An antibody against this bacterial BolA-family transcriptional regulator faces a mixed surface: strands bearing small polar and nonpolar side chains, a glycine-rich loop with acidic residues, and the start of a helix. Any group that covers a polar atom must compensate for the water it displaces.

Target: MAMQAQEIEDLIRAEFPNAKITITDLAGDGNHYAAEVIDESFKGKNRVQQQRAVYAALKGKMDGSNGELHALALTTKAPD

Starting antibody Fv: VH: QVQLVQSGGGLVKPGGSLRLSCAASGFTDTDGGASWIRQAPGKGLEWVSDINGDGSRTEYADFVKGRLTISRDNVKNSMYLHMNSLRVEDTAVYYCARGYKDKLVWGQGTLVTVSA VL: EIVMTQSPGTLSLSPGETATLSCRASQMVSLAFVAWYQQRRGQAPRLLIYGNSNRMTDTPDRFRGSGSGTDFILTISRLEPEDFAVYYCQYVTSTSRTFGQGTKLEIK

A model of the two together, with the target as the first chain:
Amino acid sequence: MAMQAQEIEDLIRAEFPNAKITITDLAGDGNHYAAEVIDESFKGKNRVQQQRAVYAALKGKMDGSNGELHALALTTKAPD
Amino acid sequence: QVQLVQSGGGLVKPGGSLRLSCAASGFTDTDGGASWIRQAPGKGLEWVSDINGDGSRTEYADFVKGRLTISRDNVKNSMYLHMNSLRVEDTAVYYCARGYKDKLVWGQGTLVTVSA
Amino acid sequence: EIVMTQSPGTLSLSPGETATLSCRASQMVSLAFVAWYQQRRGQAPRLLIYGNSNRMTDTPDRFRGSGSGTDFILTISRLEPEDFAVYYCQYVTSTSRTFGQGTKLEIK
């Protein structure tokens, strides 16, 4: 069962309520996404720290061969 | 064998309506993202619309202007393009496409001809 | 409205050669990407590359996508007879997908 873009956004927003979140379905197939997450909490964190925080918000949906979210190209940054 | 079988095309006068159907056969899921893409005779590809797996999100090209509506019925494993207020410039072959596992599967195309 | 312009319109090459197909977006959109499609005569389109450079699992590794911002390239190395087709780029955003007008890759 493929994860929908709205589910990705909802999980991220639950942990980052004020984030600017953009989700793009790269292939139109519901299986290959890119996400950009811009949040104040990312100030002072490097990219690895920021991305780990976002992946944690996804609650293991990326885990294992049977994960609901198979491909996510993630970009994170603090607001300018 | 995985395939998308299209139906519902034909000849219609300007201002008329059609419903295009795209039925999945051999799929073991019902929730792949799906789209309609059209191609006027001798011309290039043009994106028409997308619908996400549960049907909760749709997107449309600007030229659609509310005249074409994408929908899906996951119980029937099918999707549709509801076409209203058709114009001559809507004449094209319409392809459906749908995600399935690591592939994007295509229908065979359905010709819609809008002519006075 | 975003317009995707492909160049050249027609590219005439022989098997074994390398094709370079270009695609330019009229403006940059945040978190936008290019997909590349192949359409052989009389067939439905086929998605080759998504997200600028990621091949679909059935896309041969001689197809390579590159570029960013507004300028994107599809490179096809060691052309095979089945590669002579029309190629479309598509600019993909969270709300839209816009095809270029196509490049016809024809056998010289």

The structures and binding outcomes here are predictions, with no affinity measurements behind them. Numbering is sequential along each chain. Antibody residues are labelled heavy-chain or light-chain; all others are the target's. Each round modifies the reference, the best design so far, which stays in place unless a replacement is stated.

## Round 1

Q: What does light-chain T93K, in CDR-L3, do?

A: Computed binding goes down. The threonine only grazes Thr24, whereas lysine lies against Thr22 and forms a salt bridge with Glu36. But the pose shifts, and light-chain Ser30 trades its hydrogen bond to Glu36 for one to Thr75. An exposed ion pair may not repay such rearrangement.

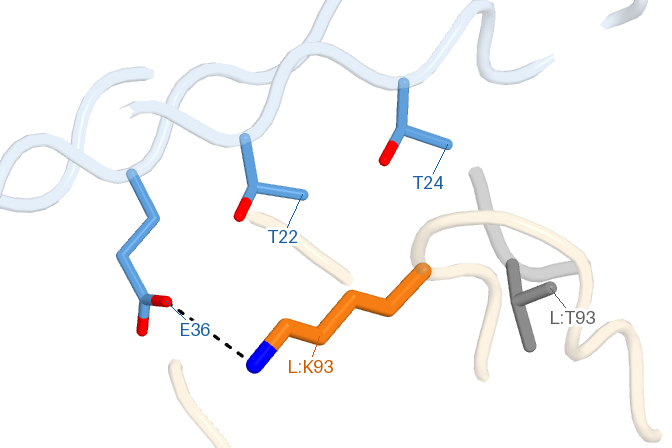
Light-chain T93K with Thr22, Thr24 and Glu36, showing the old side chain gray, the new orange and target residues blue. Here and below, any dashes link polar atoms that lie close in one sampled model; only those that persist from model to model count as bonds in the text.

## Round 2

Q: How does light-chain V92L, in CDR-L3, fare?

A: It is predicted to impair binding. Valine skims Thr24 through Leu26, and the longer leucine packs against Leu26. However, light-chain Leu47 and Tyr50 lose Ala27, and light-chain Arg97 loses its hydrogen bond to Asp25's backbone. The extra bulk probably displaces the target loop.

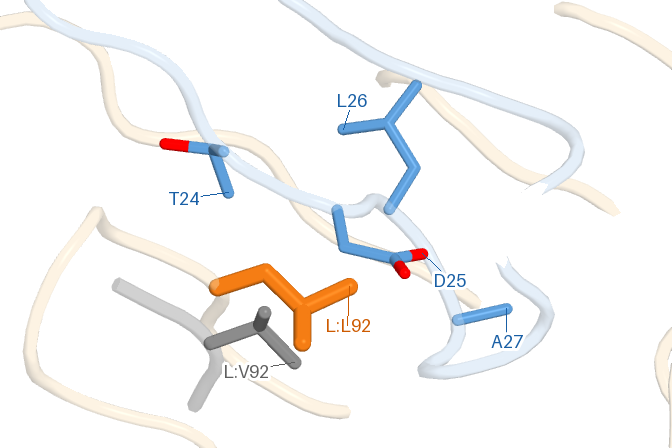
Light-chain V92L with Thr24, Asp25, Leu26 and Ala27.

## Round 3

Q: What follows from light-chain L31G, in CDR-L1?

A: The design is less likely to bind, by the model. Leucine covers Thr22, Ala34, Ala35 and Glu36 and makes a backbone hydrogen bond to Thr24; glycine holds no lasting contact. Contacts gained elsewhere apparently cannot make up for uncovering these strands.

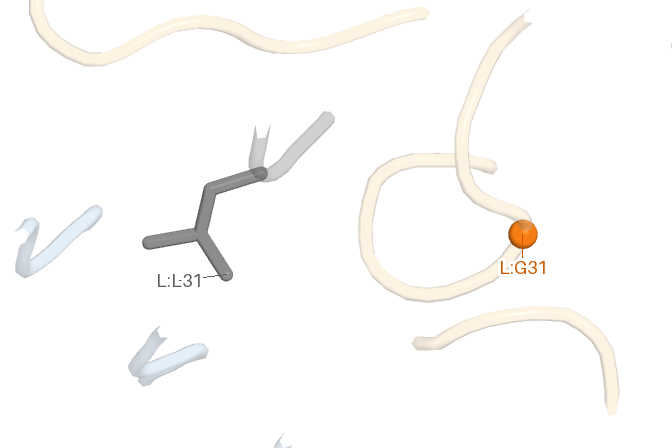
Light-chain L31G, with the old binder overlaid on the new pose.

## Round 4

Q: Does heavy-chain G53A, in CDR-H2, matter?

A: Computed binding stays about level. Glycine's backbone hydrogen bond to Gln4 disappears and alanine finds no stable partner, so that bond seems dispensable.

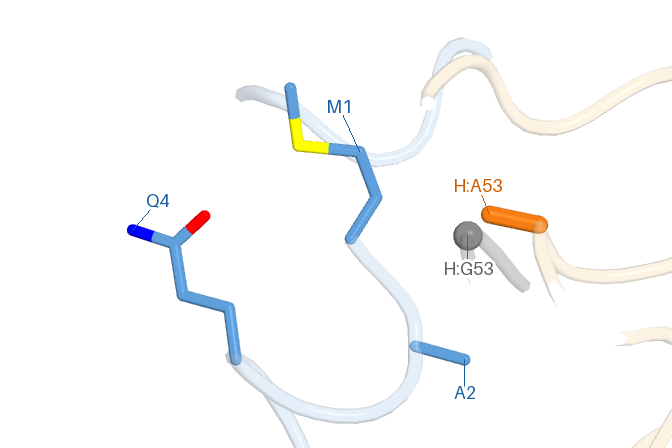
Heavy-chain G53A with Met1, Ala2 and Gln4.

## Round 5

Q: What about heavy-chain D31Y, in CDR-H1?

A: Predicted binding hardly moves. Tyrosine keeps aspartate's packing against Met1 but drops its hydrogen bond to Ala2's backbone. A chain terminus is often mobile, which may limit what either contact is worth.

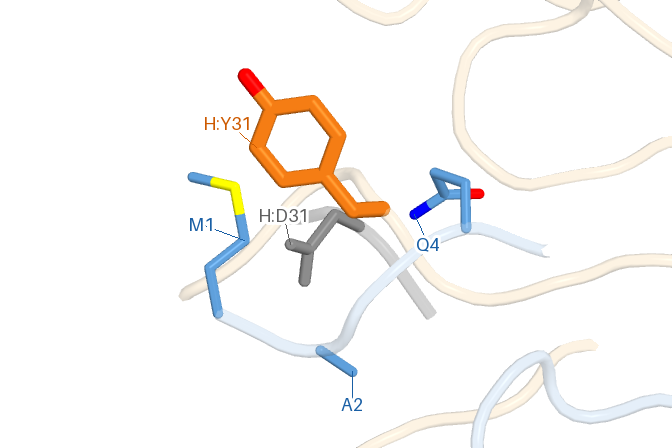
Heavy-chain D31Y with Met1, Ala2 and Gln4.

## Round 6

Q: How does light-chain S94H, in CDR-L3, compare?

A: The design is about as likely to bind, by the model. Serine brushes Thr22 through Thr24, while histidine's ring rests on both threonines. Light-chain Leu31 loses Ala34, perhaps cancelling the gain.

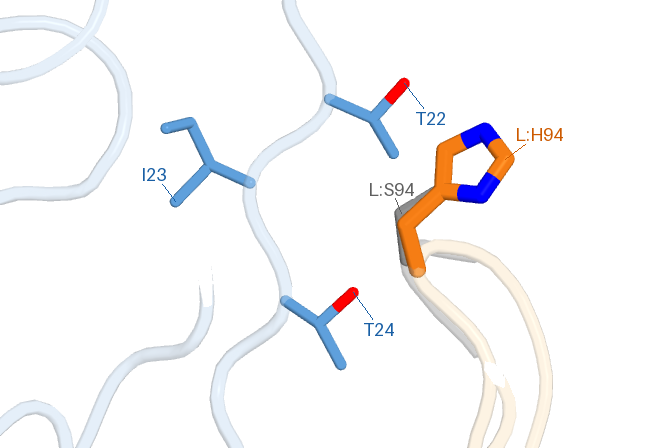
Light-chain S94H with Thr22, Ile23 and Thr24.

## Round 7

Q: What does light-chain M56Y, in CDR-L2, do?

A: It is predicted to improve binding, and becomes the reference. Methionine has no consistent contact, but tyrosine packs against Ala27 and Asp29 and hydrogen-bonds to Asp29. A rigid ring with a hydroxyl plausibly suits a loop offering both a methyl group and a carboxylate. Light-chain Ser94 also gains a backbone hydrogen bond to Thr24.

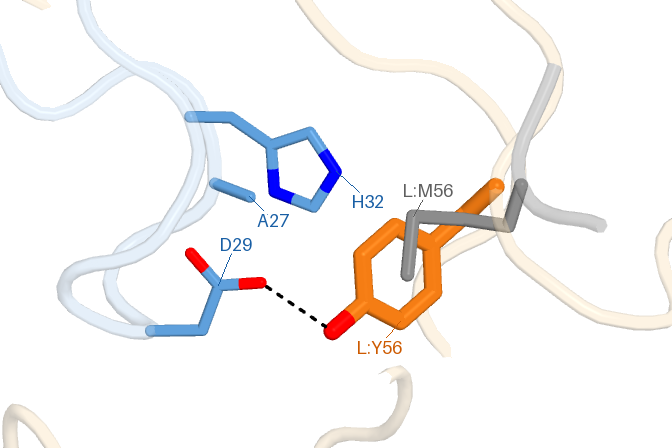
Light-chain M56Y with Ala27, Asp29 and His32.

## Round 8

Q: What follows from light-chain R97S, in CDR-L3?

A: Computed binding goes down sharply, and the model cannot place the antibody reliably. Arginine donates a hydrogen bond to Asp25's backbone, which serine is probably too short to reach. Its positive charge may also suit the acidic loop.

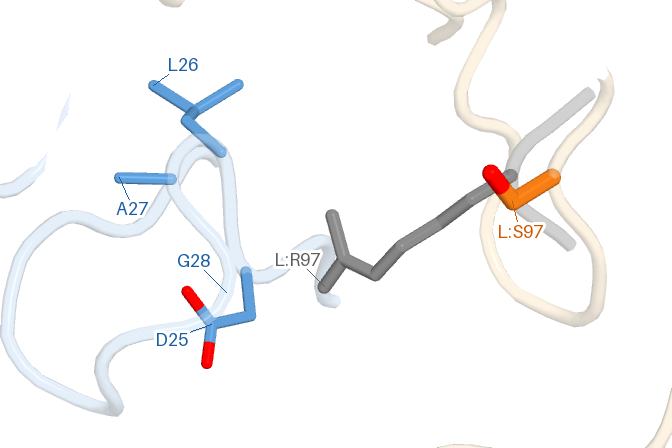
Light-chain R97S overlaid on the reference pose, with Asp25, Leu26, Ala27 and Gly28.

## Round 9

Q: Does heavy-chain D54T, in CDR-H2, matter?

A: Predicted binding is essentially unchanged. Both side chains merely skim Gln4, so the negative charge seems unimportant at this edge.

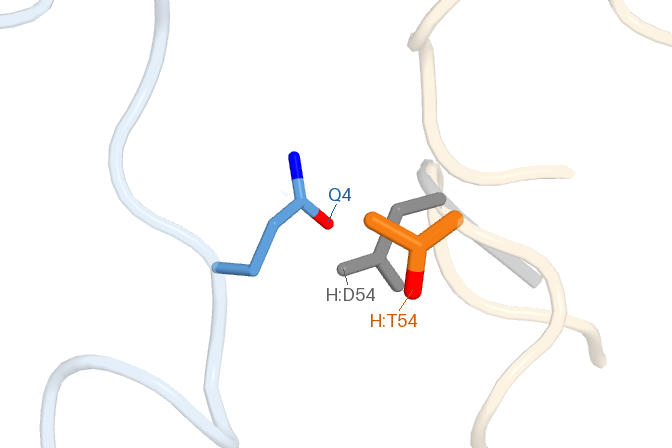
Heavy-chain D54T with Gln4.

## Round 10

Q: How do heavy-chain S56D and G99R fare with light-chain L31P?

A: The design is far less likely to bind, by the model, and has no dependable pose. Heavy-chain Ser56 and Gly99 only graze Gln6 and Asp29, respectively, while light-chain Leu31 covers the strands. Proline could distort CDR-L1 and arginine could crowd the target loop, but their effects cannot be separated.

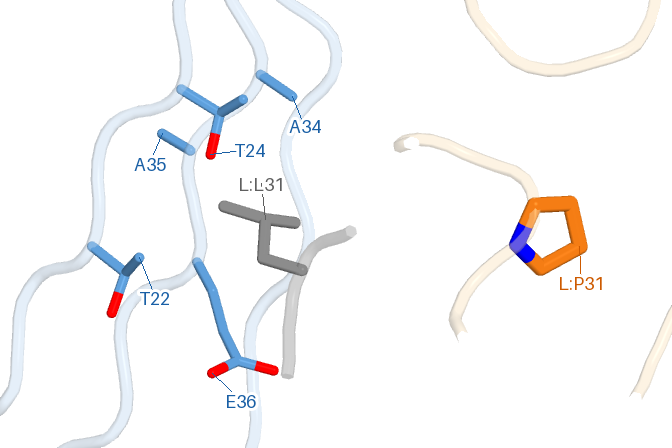
Light-chain L31P overlaid on the reference pose, with Thr22, Thr24, Ala34, Ala35 and Glu36.

## Round 11

Q: What about heavy-chain N52Q and G99K with light-chain G51W?

A: Together they are predicted to impair binding severely, leaving the pose uncertain. The original residues lightly touch Gln4, Asp29 and Leu26, respectively. Every replacement is larger, so crowding is plausible, though no single change can be blamed.

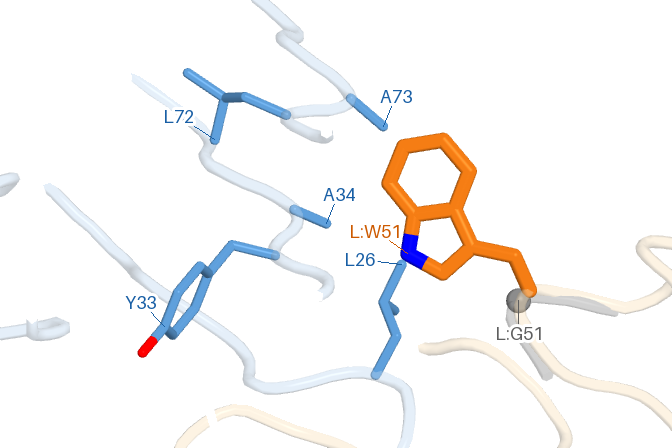
Light-chain G51W overlaid on the reference pose, with Leu26, Tyr33, Ala34, Leu72 and Ala73.

## Round 12

Q: What does heavy-chain R57H, in CDR-H2, do?

A: Computed binding holds roughly steady. Arginine rests against Ala5 on the helix, and the shorter histidine loses that contact. In this reference, it apparently contributes little.

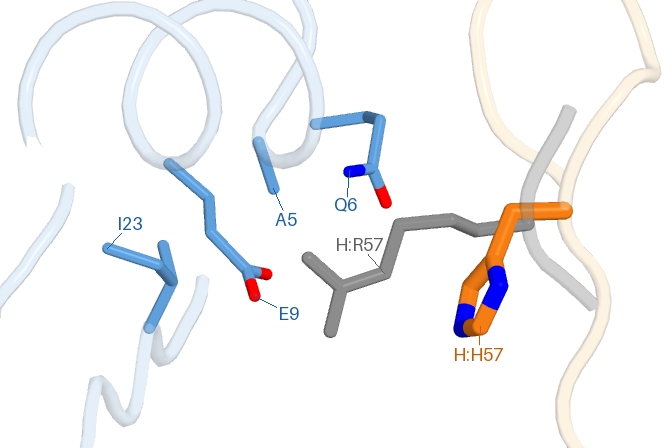
Heavy-chain R57H with Ala5, Gln6, Glu9 and Ile23.

## Round 13

Q: How do heavy-chain G33A, N52G and D102G fare together?

A: Computed binding goes up, and all three enter the reference. In CDR-H1, alanine packs against Asp29, replacing glycine's backbone hydrogen bond to it. Heavy-chain Gly52 grazes Gln4 as asparagine did, and heavy-chain Asp54 now packs there. Heavy-chain Gly102 brushes Asn31, where aspartate had no stable contact. Removing a negative charge near the acidic loop may help, but the credit belongs to the set.

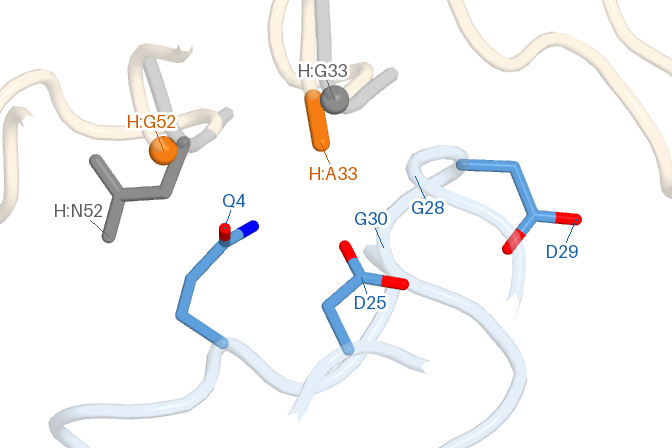
Heavy-chain G33A and N52G with Gln4, Asp25, Gly28, Asp29 and Gly30.

## Round 14

Q: What follows from heavy-chain G52I with light-chain F33W and R97N?

A: Computed binding drops steeply, with no trustworthy pose. Isoleucine adds bulk near Gln4, tryptophan enlarges a ring already fitted against Leu26 and Ala34, and asparagine replaces the arginine bonded to Asp25's backbone. Round 8 suggests losing that arginine could suffice, though the changes are not isolated here.

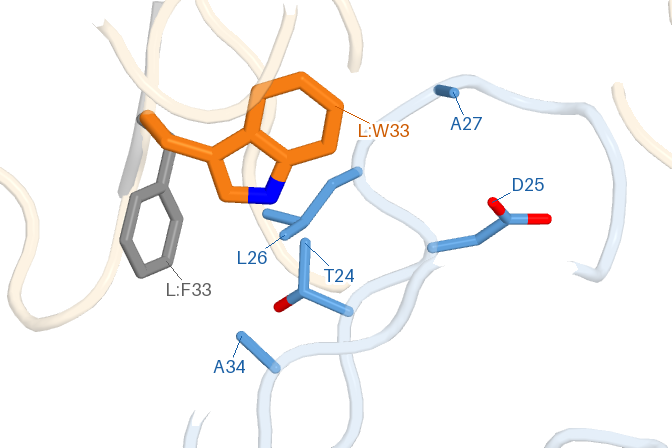
Light-chain F33W overlaid on the reference pose, with Thr24, Asp25, Leu26, Ala27 and Ala34.

## Round 15

Q: Does heavy-chain D31N, in CDR-H1, matter?

A: The design is about equally likely to bind, by the model. Both residues hydrogen-bond to Gln4 through their backbone, an interaction that needs no side-chain charge.

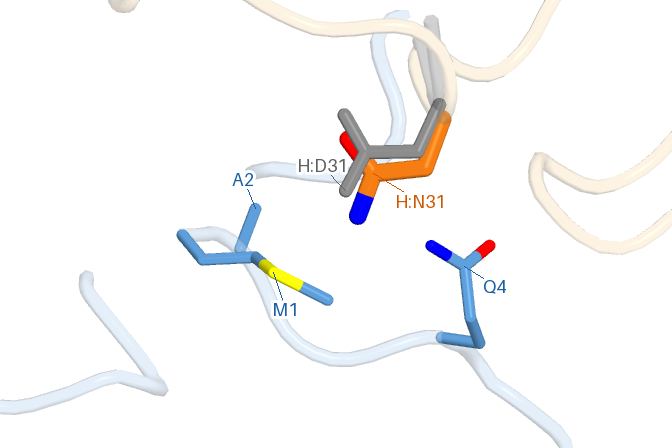
Heavy-chain D31N with Met1, Ala2 and Gln4.

## Round 16

Q: How does light-chain L31F, in CDR-L1, compare?

A: The design is more likely to bind, by the model, and becomes the reference. Leucine by now packs only against Thr22 and Glu36; phenylalanine also reaches Ala34, Ala35 and Thr75. Light-chain Ser94 loses its bond to Thr24, but broader coverage probably outweighs this, consistent with the predicted cost of glycine here.

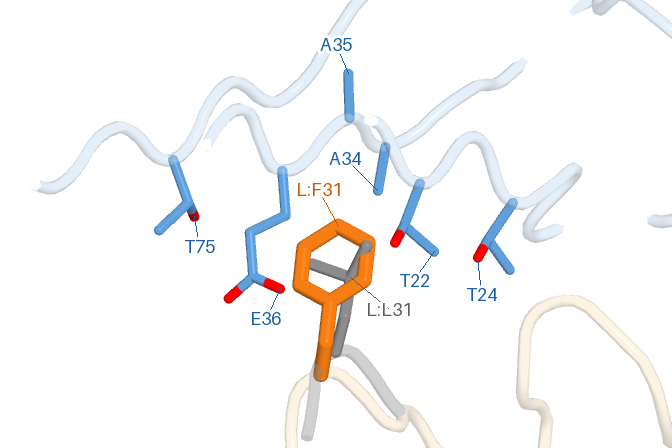
Light-chain L31F with Thr22, Thr24, Ala34, Ala35, Glu36 and Thr75.

## Round 17

Q: What does heavy-chain G99D, in CDR-H3, do?

A: It is predicted to impair binding. Glycine just brushes Asp29; aspartate presses against it, bringing like charges together despite a new hydrogen bond to Asn31. Heavy-chain Gly53 and Asp54 lose their bonds to Gln4. Repulsion probably contributes, though limited room would also fit the earlier results with arginine and lysine.

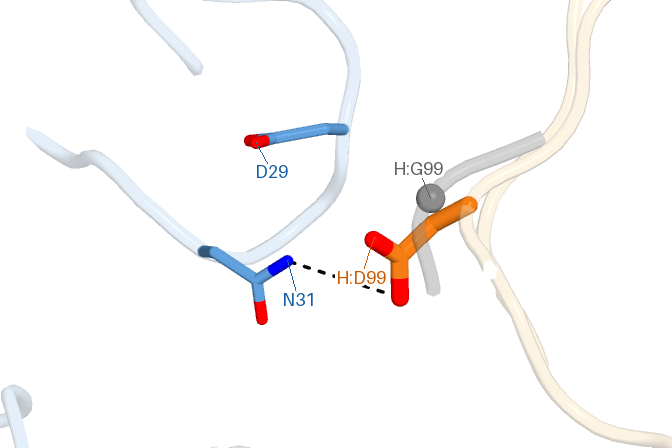
Heavy-chain G99D with Asp29 and Asn31.

## Round 18

Q: What about heavy-chain R57F and G99N with light-chain Y56L?

A: Computed binding goes down a long way. Heavy-chain Arg57 now packs on Ala5, pairs with Glu9 and hydrogen-bonds to Ile23's backbone; phenylalanine keeps none of this. Leucine merely grazes His32, giving up tyrosine's hold on Ala27, Asp29 and His32. Asparagine packs against Asp29 and bonds to its backbone, but heavy-chain Asp54 loses Gln4. The losses probably dominate, in unknown shares.

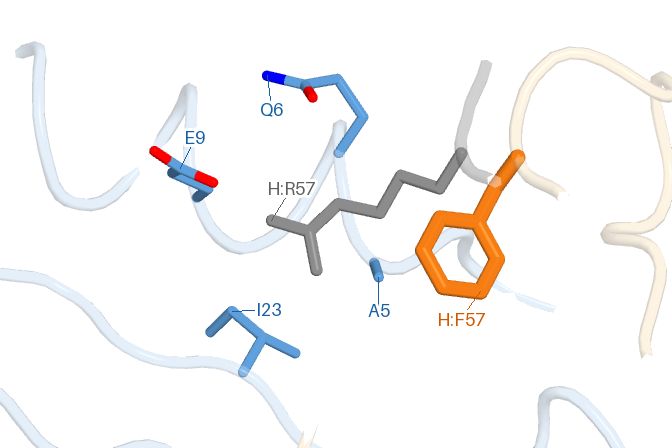
Heavy-chain R57F with Ala5, Gln6, Glu9 and Ile23.

## What the target wants

The best design comes from round 16, carrying heavy-chain G33A, N52G and D102G and light-chain L31F and M56Y. It is far more likely to bind than the start, by the model, with a confidently predicted interface.

Final design: VH: QVQLVQSGGGLVKPGGSLRLSCAASGFTDTDGAASWIRQAPGKGLEWVSDIGGDGSRTEYADFVKGRLTISRDNVKNSMYLHMNSLRVEDTAVYYCARGYKGKLVWGQGTLVTVSA VL: EIVMTQSPGTLSLSPGETATLSCRASQMVSFAFVAWYQQRRGQAPRLLIYGNSNRYTDTPDRFRGSGSGTDFILTISRLEPEDFAVYYCQYVTSTSRTFGQGTKLEIK

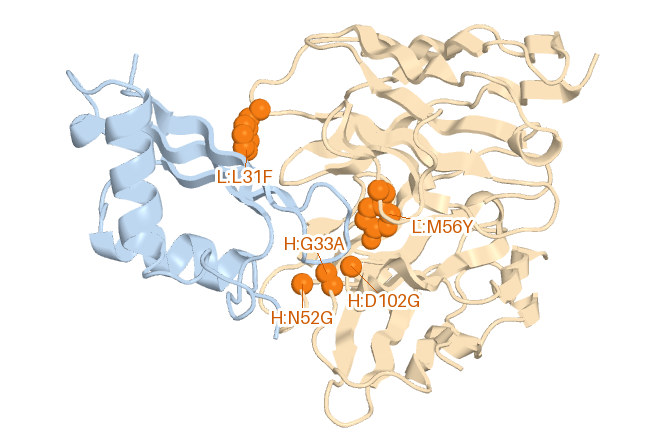
The final complex, target pale blue and binder pale orange, with side chains differing from the start as orange spheres.

The predictions favor aromatic cover: light-chain Phe31 across the strands around Thr22 and Ala34, and light-chain Tyr56 against the loop, hydrogen-bonding to Asp29. Light-chain Phe33, Leu47 and Tyr50 supply nonpolar packing around Leu26 and Ala27. Light-chain Arg97, a long donor reaching Asp25's backbone, appears especially important.

Small residues are favored at heavy-chain positions 33, 52 and 102 as a group, and glycine at heavy-chain 99. Heavy-chain Arg57 pairs with Glu9 in the final model, although its separate value there is untested. Heavy-chain positions 31, 53 and 54 tolerate the changes tried.

The predictions argue against acid beside Asp29, leucine at light-chain 92, lysine at light-chain 93, and stripping side chains from light-chain 31 or 97. They favor new contacts that preserve the existing hold on the loop and strands.